How does a binder cover a patch of helical leucines and isoleucines while accommodating the charges of both signs around it? That is the problem posed by this site on the NIF system FeS cluster assembly NifU C-terminal domain-containing protein from a Candidatus Parcubacteria bacterium.

Target sequence: MAKDKLDKILDQIRPALERDGGNLELVKYDKKQGIVEVHFQGACAHCPLADVTLKNLIEAEITSQMPEVKEVRAV

Starting binder, a 116-residue nanobody: EVKLVESGGGLVQPGGSLRLSCAASGSEFSLYLMGWYRQTPGKQRDLVADISIVGRTRYGDSVKGRFTISRDNTKNTVYLQMNSLKPEDTAVYYCYGLTLIGRAYWGQGTQVTVSS

Folding the sequences together gives this model.
Amino acid sequence: MAKDKLDKILDQIRPALERDGGNLELVKYDKKQGIVEVHFQGACAHCPLADVTLKNLIEAEITSQMPEVKEVRAV
Amino acid sequence: EVKLVESGGGLVQPGGSLRLSCAASGSEFSLYLMGWYRQTPGKQRDLVADISIVGRTRYGDSVKGRFTISRDNTKNTVYLQMNSLKPEDTAVYYCYGLTLIGRAYWGQGTQVTVSS
């Protein structure tokens, strides 16, 4: 249930990234700590702003839909 | 709810310049993509330029080299610098924004007229 909800949120995000030639992959979700780890792919993987600005935007979206998520990390 | 407000349109002579601005309000977080489309009467809207939150830009073929898009993420504002304007650039220019989850917003449009 919680992983299914997270997968749906990531699917909502992917079209925006794909438009720019990028993507992301879920690496790990630690439910106990509320930490989500993602790996940026393609054009998103090589931009310094992707580490901070894009990650923060993704984190805000995920936490707004899943308050139990406390942090999103780019790995 | 996001609202897009355009400014900077007007009348300019061929060879002149204009700078369009579009500000997004209604959220502290930036739109993923912001940009501009333009439309002449009887035709569909065409991409002029867009820029993602990470700075990747796209331009329509007819404006490459003459127009420059930029954005200020702290103000949720996108700018279009239009140089070397031609009569065929005459159109209504619409600000466009896309959220991270794919919701699209359009501005009301601003007229740009390039004429002697």
């Amino acid at each position: 249930m919680a992983k299914d909800k997270l997968d749906k949120i990531l699917d909502q995000i992917r079209p925006a990234l794909e438009r720019d030639g990028g993507n992301l992959e879920l690496v790990k979700y630690d439910k106990k700590q509320g930490i989500v780890e993602v790996h940026f792919q393609g054009a998103c993987a090589h931009c310094p702003l992707a580490d901070v600005t894009l990650k923060n935007l993704i984190e805000a979206e995920i936490t707004s839909q899943m308050p139990e998520v406390k942090e999103v990390r780019a790995v | 709810e996001v609202k897009l407000v355009e400014s900077g349109g007007g009348l300019v002579q061929p060879g002149g310049s204009l700078r369009l601005s579009c500000a997004a309000s209604g959220s502290e977080f930036s739109l993923y993509l912001m940009g501009w489309y333009r439309q002449t009467p009887g035709k569909q809207r065409d991409l002029v330029a867009d820029i993602s939150i990470v700075g990747r830009t796209r331009y329509g073929d007819s404006v490459k080299g003459r127009f420059t898009i930029s954005r200020d993420n702290t103000k949720n504002t996108v700018y279009l610098q239009m140089n070397s304007l031609k009569p065929e650039d005459t159109a209504v220019y619409y600000c466009y924004g896309l959220t991270l989850i794919g919701r699209a917003y359009w501005g009301q449009g601003t007229q740009v007229t390039v004429s002697s």

Every structure and outcome here comes from computation, with nothing measured. Numbering runs sequentially along each chain, without an antibody scheme. Each variant makes substitutions in the incumbent, the best binder so far, and is compared with it.

The first variant is p.Phe29Lys + p.Arg103Glu. In CDR1, Phe29 rests on target Ala60; in CDR3, Arg103 has no stable target partner. There is reason to expect that the pair makes binding much weaker. The variant cannot be placed reliably on the target, so contacts offer no explanation.

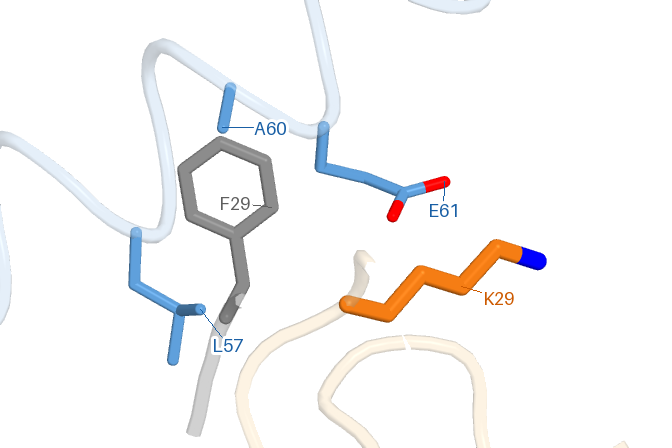
Substitution p.Phe29Lys, overlaid on the earlier pose, with the old side chain gray, the new orange, and target Leu57, Ala60 and Glu61 blue. Only one of the repeated predictions is pictured each time, with dashes for its possible hydrogen bonds; only those that persist from model to model count as bonds in the text.

Consider p.Asp50Glu + p.Leu100Val. Asp50 in CDR2 grazes target Arg19, while Leu100 in CDR3 lies against target Ile13, Leu57 and Ile58. Predicted affinity is about unchanged, and the starting design stays. Glu50 forms a salt bridge with Arg19, and Val100 trades Ile58 for target Glu61. Gains and losses may cancel.

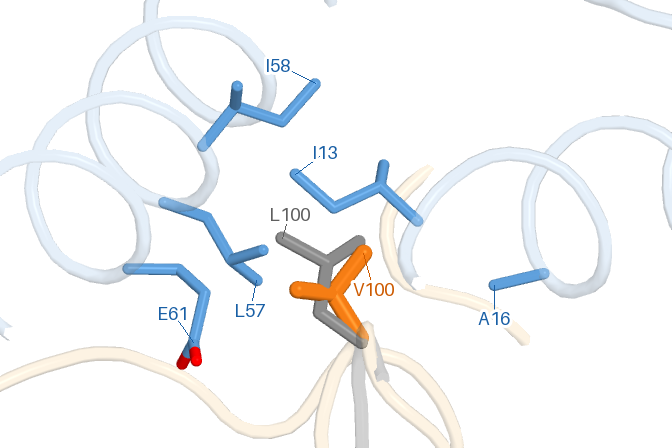
Substitution p.Leu100Val beside target Ile13, Leu57, Ile58 and Glu61.

In p.Arg56Gln + p.Tyr96Thr, the outgoing CDR2 arginine contacts target Asp20 and Ala43, and the CDR3 tyrosine skims target Arg19. Basically, predicted binding goes nowhere, and neither substitution is kept. Gln56 hydrogen-bonds to the backbone of Asp20 instead of Ala43, plausibly an even exchange.

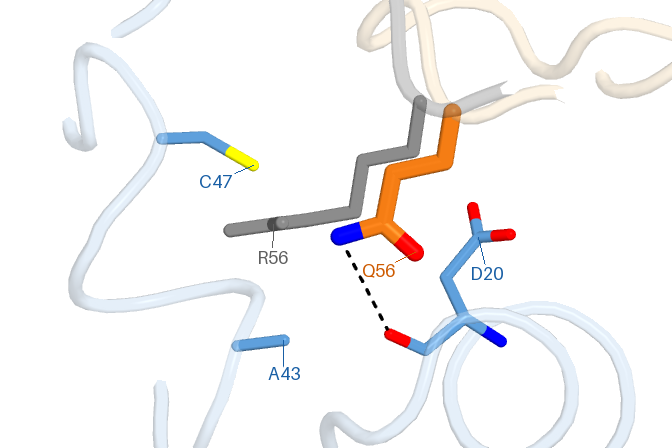
Substitution p.Arg56Gln with target Asp20, Ala43 and Cys47.

Next is p.Phe29Lys + p.Leu98Glu. Phe29 leans on target Ala60, and Leu98 in CDR3 just reaches target Arg19. Given this pair, predicted binding rises, and the variant becomes the incumbent. Lys29 meets target Ala60 and Glu61, while Glu98 makes a salt bridge with Arg19. Complementary charges probably help. Lys29 is evidently tolerable, casting suspicion on p.Arg103Glu in the first variant.

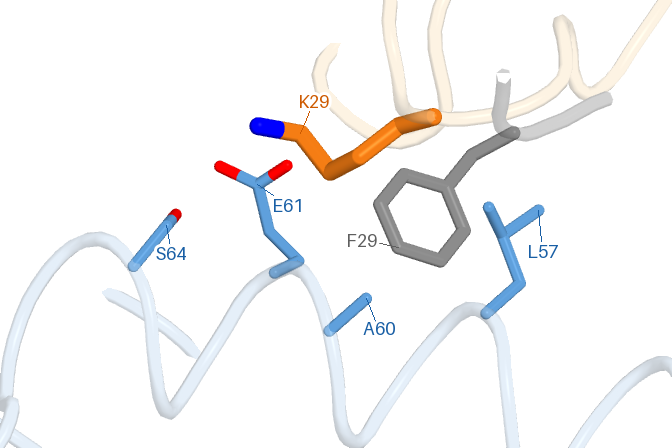
Substitution p.Phe29Lys near target Ala60, Glu61 and Ser64.

With p.Arg56Gly + p.Leu100Val, the outgoing arginine hydrogen-bonds to the target's Asp20 backbone, and the leucine touches target Ile13, Leu57, Ile58 and Glu61. The takeaway: predicted binding improves, and both substitutions are carried forward. Val100 keeps all but Ile58, Gly56 makes little contact, and binder Asp50 replaces Glu98 as the salt-bridge partner of target Arg19. Removing a positive charge near Arg19 may help, although the earlier Gln56 variant showed no gain.

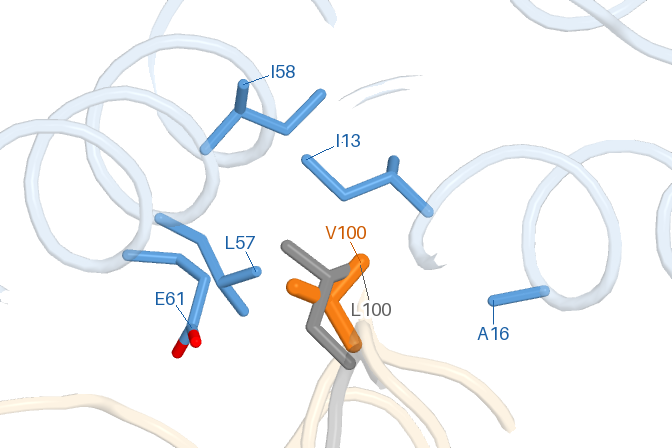
Substitution p.Leu100Val among target Ile13, Leu57, Ile58 and Glu61.

Variant p.Leu31Val + p.Ile53Gln alters a CDR1 leucine that brushes target Leu57 and a CDR2 isoleucine seated on target Thr53 and Leu57. There is reason to expect much weaker binding. Val31 loses contact, while Gln53 keeps both neighbours. A polar amide may be a poor cover for Leu57.

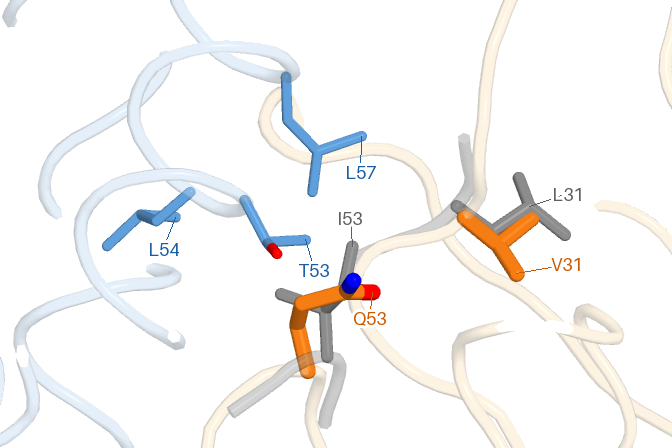
Substitutions p.Leu31Val + p.Ile53Gln with target Thr53, Leu54 and Leu57.

Consider p.Ser30Gly + p.Tyr32Arg, both in CDR1. Ser30 grazes target Leu57. Tyr32 nestles among target Ala16, Leu17 and Leu54, hydrogen-bonding to the Ala16 backbone and target Asp20. Predicted affinity is sharply lowered. Arg32 gains a salt bridge with Asp20 but leaves both leucines and approaches the positive target Arg19. Lost packing and repulsion likely outweigh the new ion pair.

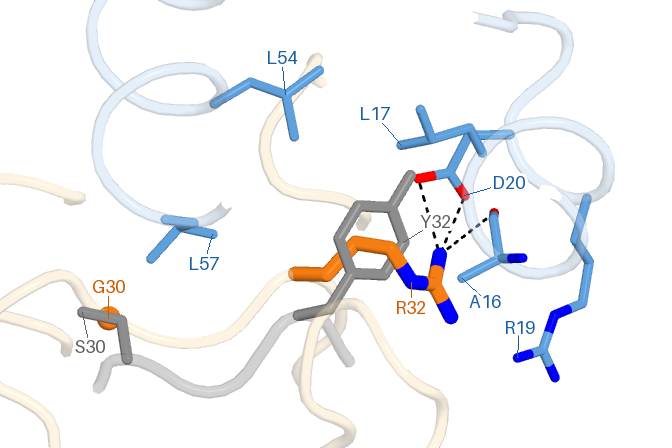
Substitutions p.Ser30Gly + p.Tyr32Arg with target Ala16, Arg19, Asp20 and Leu57.

In p.Tyr32Leu + p.Gly56Tyr, the same well-connected tyrosine goes, along with a glycine that scarcely reaches target Arg19 and Asp20. Basically, this pushes predicted binding far downward. Leu32 touches target Ala16 and Leu57 without hydrogen bonds, and Tyr56 lies against target Asp20 and Ala43. Leucine may fill the ring's space poorly.

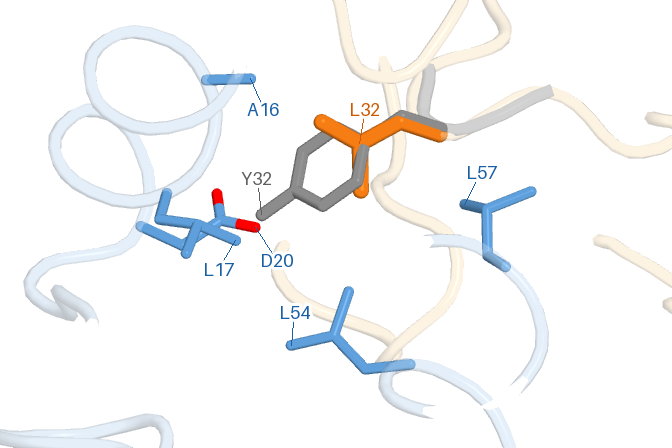
Substitution p.Tyr32Leu amid target Ala16, Leu17, Leu54 and Leu57.

Next, p.Arg58Leu + p.Ile101Thr replaces a CDR2 arginine pressed against the like-charged target Arg19 and a CDR3 isoleucine on target Gln12 and Glu61. Given these substitutions, modelled binding drops. Leu58 hardly reaches Arg19; Thr101 keeps its neighbours and adds a hydrogen bond to Glu61. Reduced packing may cost more than the new bond and charge relief return.

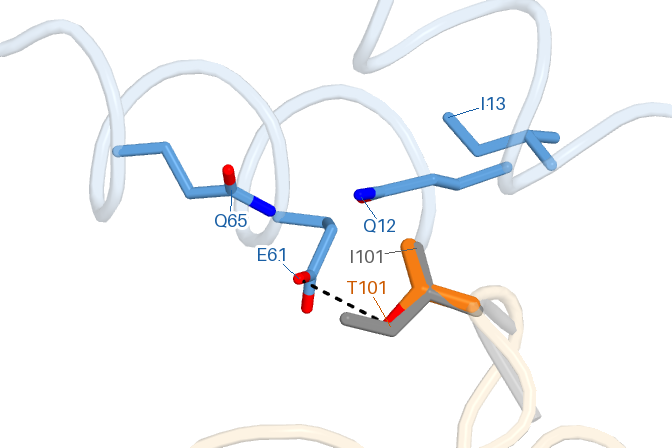
Substitution p.Ile101Thr near target Gln12, Glu61 and Gln65.

Variant p.Ser52Gln + p.Gly56Phe enlarges two CDR2 residues: Ser52 hydrogen-bonds to target Asp20, which Gly56 only skims. The takeaway is that predicted binding deteriorates greatly. Gln52 retains the bond and Phe56 brushes target Ala43, but binder Val54 leaves target Asp20 and Leu54. The added bulk may unseat the loop.

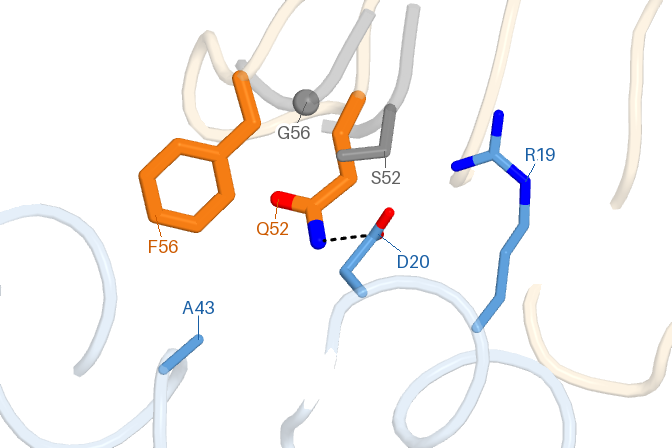
Substitutions p.Ser52Gln + p.Gly56Phe with target Arg19, Asp20 and Ala43.

With p.Asp50Gly + p.Ile101Val, the residues replaced are the salt-bridge partner of target Arg19 and the isoleucine on target Gln12 and Glu61. There is reason to expect far weaker binding. Val101 keeps those contacts, but the bridge disappears and the binder shifts position. Asp50 may help orient it.

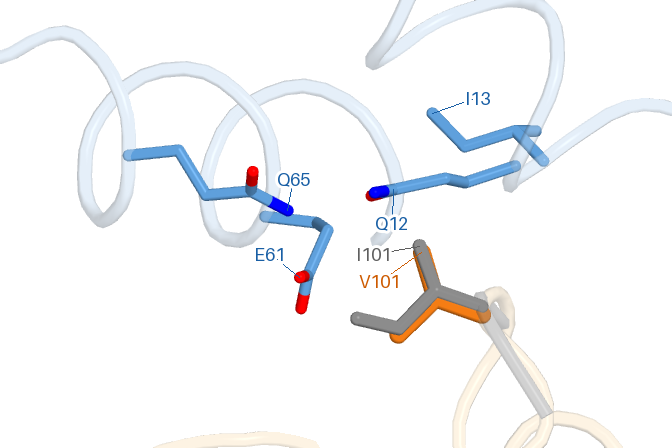
Substitution p.Ile101Val beside target Gln12, Ile13 and Glu61.

Consider p.Tyr32Arg + p.Asp50Ser. Tyr32 engages target Ala16, Leu17, Asp20 and Leu54, and Asp50 pairs with target Arg19. Relative to the incumbent, computed affinity is greatly lowered. Ser50 makes no lasting contact, Arg32 again pairs with Asp20 close to Arg19, and binder Ser52 loses its hydrogen bond. Both Arg32 variants suggest that a cation fits badly here.

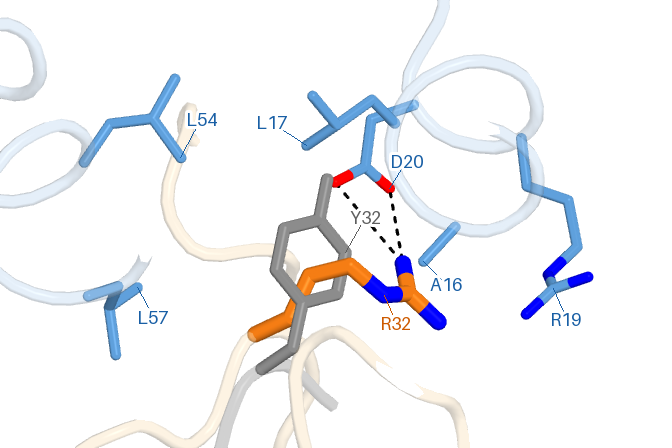
Substitution p.Tyr32Arg near target Ala16, Arg19 and Asp20.

Variant p.Tyr32Phe + p.Gly56Tyr changes the tyrosine bonded to target Ala16 and Asp20, and the glycine grazing Asp20. Basically, predicted binding hardly moves, so the incumbent stays. Phe32 lies against target Ala16, Leu54 and Leu57 without hydrogen bonds, and Tyr56 bonds to the target's Ala43 backbone. Only position 32 separates this from the much poorer Leu32 variant, which suggests that the aromatic ring matters more than the hydroxyl.

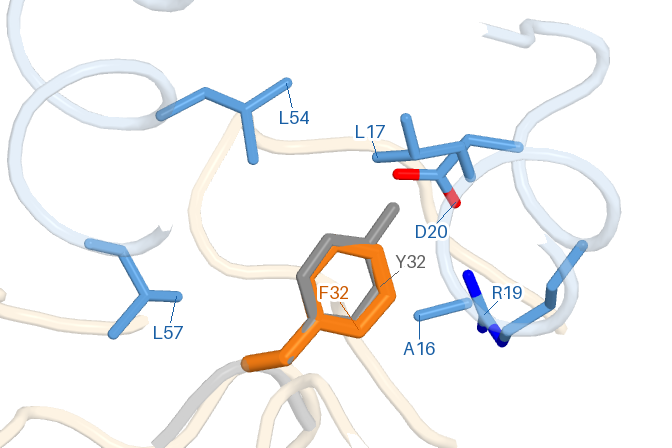
Substitution p.Tyr32Phe amid target Ala16, Asp20, Leu54 and Leu57.

In p.Ile53Val + p.Val100Ser, the outgoing isoleucine covers target Thr53 and Leu57, and the valine covers target Ile13, Leu57 and Glu61. Given this pair, expected binding drops. Val53 keeps its partners, whereas Ser100 retains only Ile13. Thinner hydrophobic coverage is the likely cost.

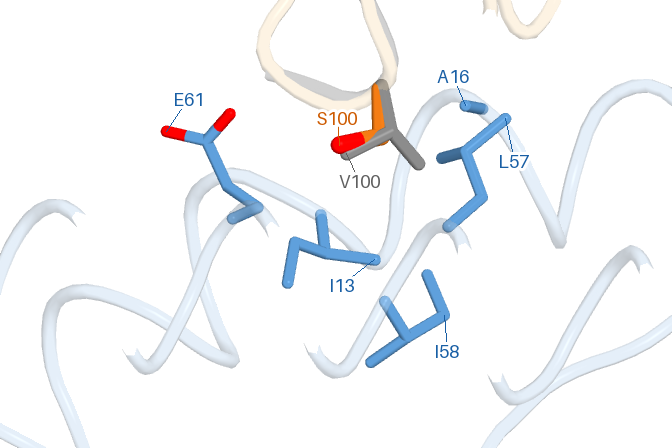
Substitution p.Val100Ser with target Ile13, Leu57 and Glu61.

Next comes p.Ser52Thr + p.Ile101Val. Ser52 hydrogen-bonds to target Asp20, and Ile101 rests on target Gln12 and Glu61. The takeaway: modelled binding deteriorates. Those contacts survive and Thr52 also reaches target Arg19, but binder Tyr32 loses target Leu17 and binder Val54 loses target Ala50. Small changes in shape may disturb neighbouring packing.

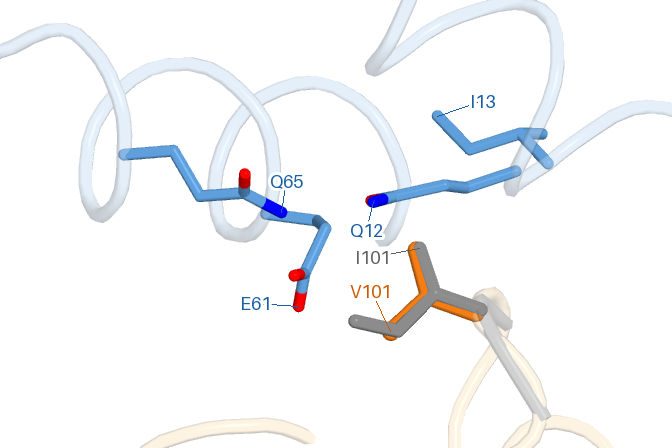
Substitution p.Ile101Val near target Gln12, Glu61 and Gln65.

Variant p.Leu33Pro + p.Thr57Ile replaces two neighbours of target Arg19: Leu33 in CDR1 lies against it, and Thr57 in CDR2 brushes it. There is reason to expect much weaker binding. Both contacts fade, and binder Tyr32 loses target Ala16 and Leu17. Proline's constrained backbone may misplace the adjacent ring.

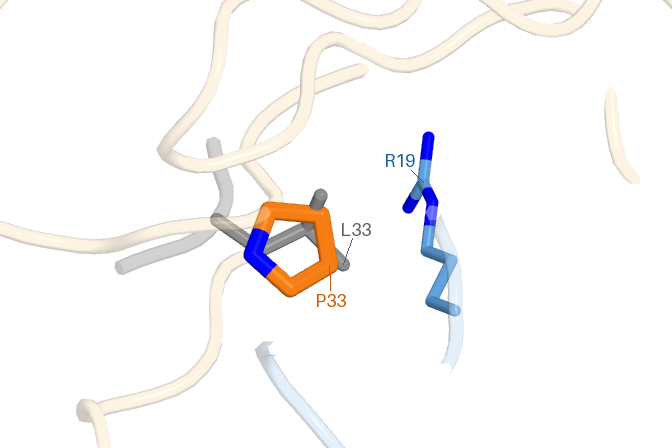
Substitution p.Leu33Pro beside target Arg19.

Consider p.Lys29Phe + p.Val100Leu, which restores two starting residues. In the incumbent, Lys29 forms a salt bridge with target Glu61, and Val100 touches target Ile13, Leu57 and Glu61. Predicted affinity is lowered. Phe29 finds no stable partner, and Leu100 exchanges Glu61 for target Ile58. Loosening the hold on Glu61 is a plausible cause.

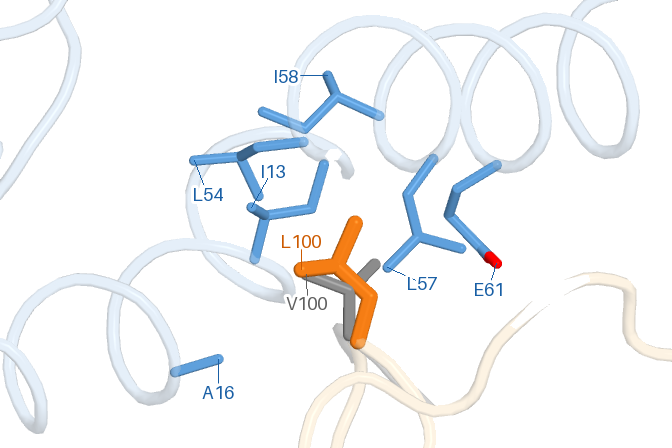
Substitution p.Val100Leu among target Ile13, Leu57, Ile58 and Glu61.

With p.Lys29Tyr + p.Leu33Glu, the lysine paired with target Glu61 and the leucine on target Arg19 are replaced. Basically, this pushes computed binding downward. Tyr29 settles on target Ala60, and Glu33 forms a salt bridge with Arg19. That bridge apparently fails to repay the one lost, perhaps because binder Asp50 already serves Arg19.

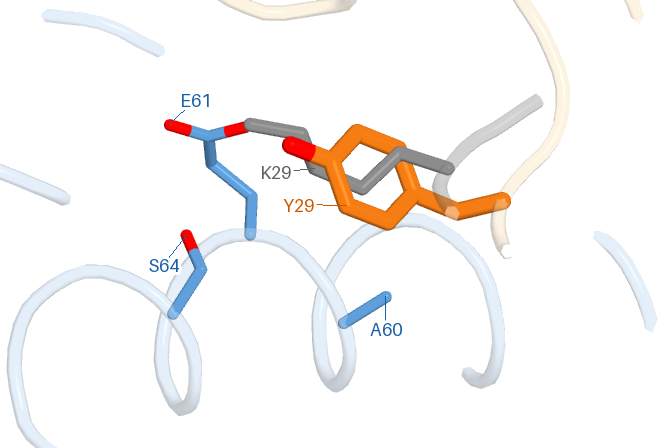
Substitution p.Lys29Tyr near target Ala60, Glu61 and Ser64.

The best design overall is p.Phe29Lys + p.Arg56Gly + p.Leu98Glu + p.Leu100Val. It is predicted to bind far better than the start, with moderate confidence in the modelled interface.

Final sequence: EVKLVESGGGLVQPGGSLRLSCAASGSEKSLYLMGWYRQTPGKQRDLVADISIVGGTRYGDSVKGRFTISRDNTKNTVYLQMNSLKPEDTAVYYCYGETVIGRAYWGQGTQVTVSS

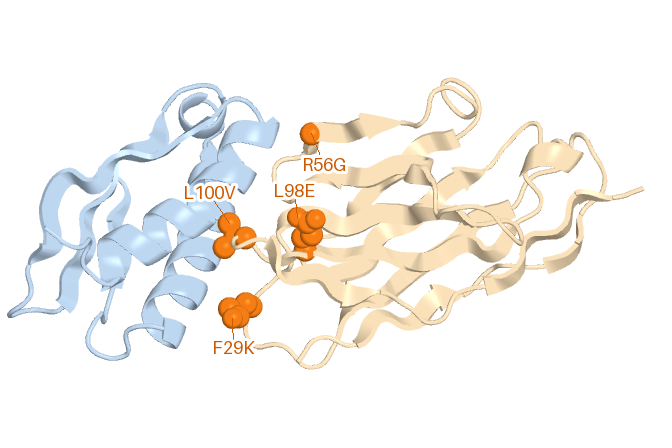
The whole final complex, with the target pale blue, the binder pale orange, and side chains that differ from the start as orange spheres.

Because substitutions come in pairs, most single-position preferences are inferences. For the hydrophobic patch, the predictions favor an aromatic ring at binder position 32, supported by nonpolar Ile53, Val54, Val100 and Ile101. Around it, they favor binder Lys29 facing target Glu61, an acid at position 50 facing target Arg19, and a small Ser52 bonding to target Asp20. Binder Gly56 and Glu98 accompany the gains, though neither holds a firm final contact.

The predictions argue against arginine or leucine at binder position 32, proline at 33, extra bulk at 52, and polar or smaller replacements for Ile53, Val100 and Ile101. On this target, they generally favor keeping existing packing and charge pairs over trading them for a new polar contact.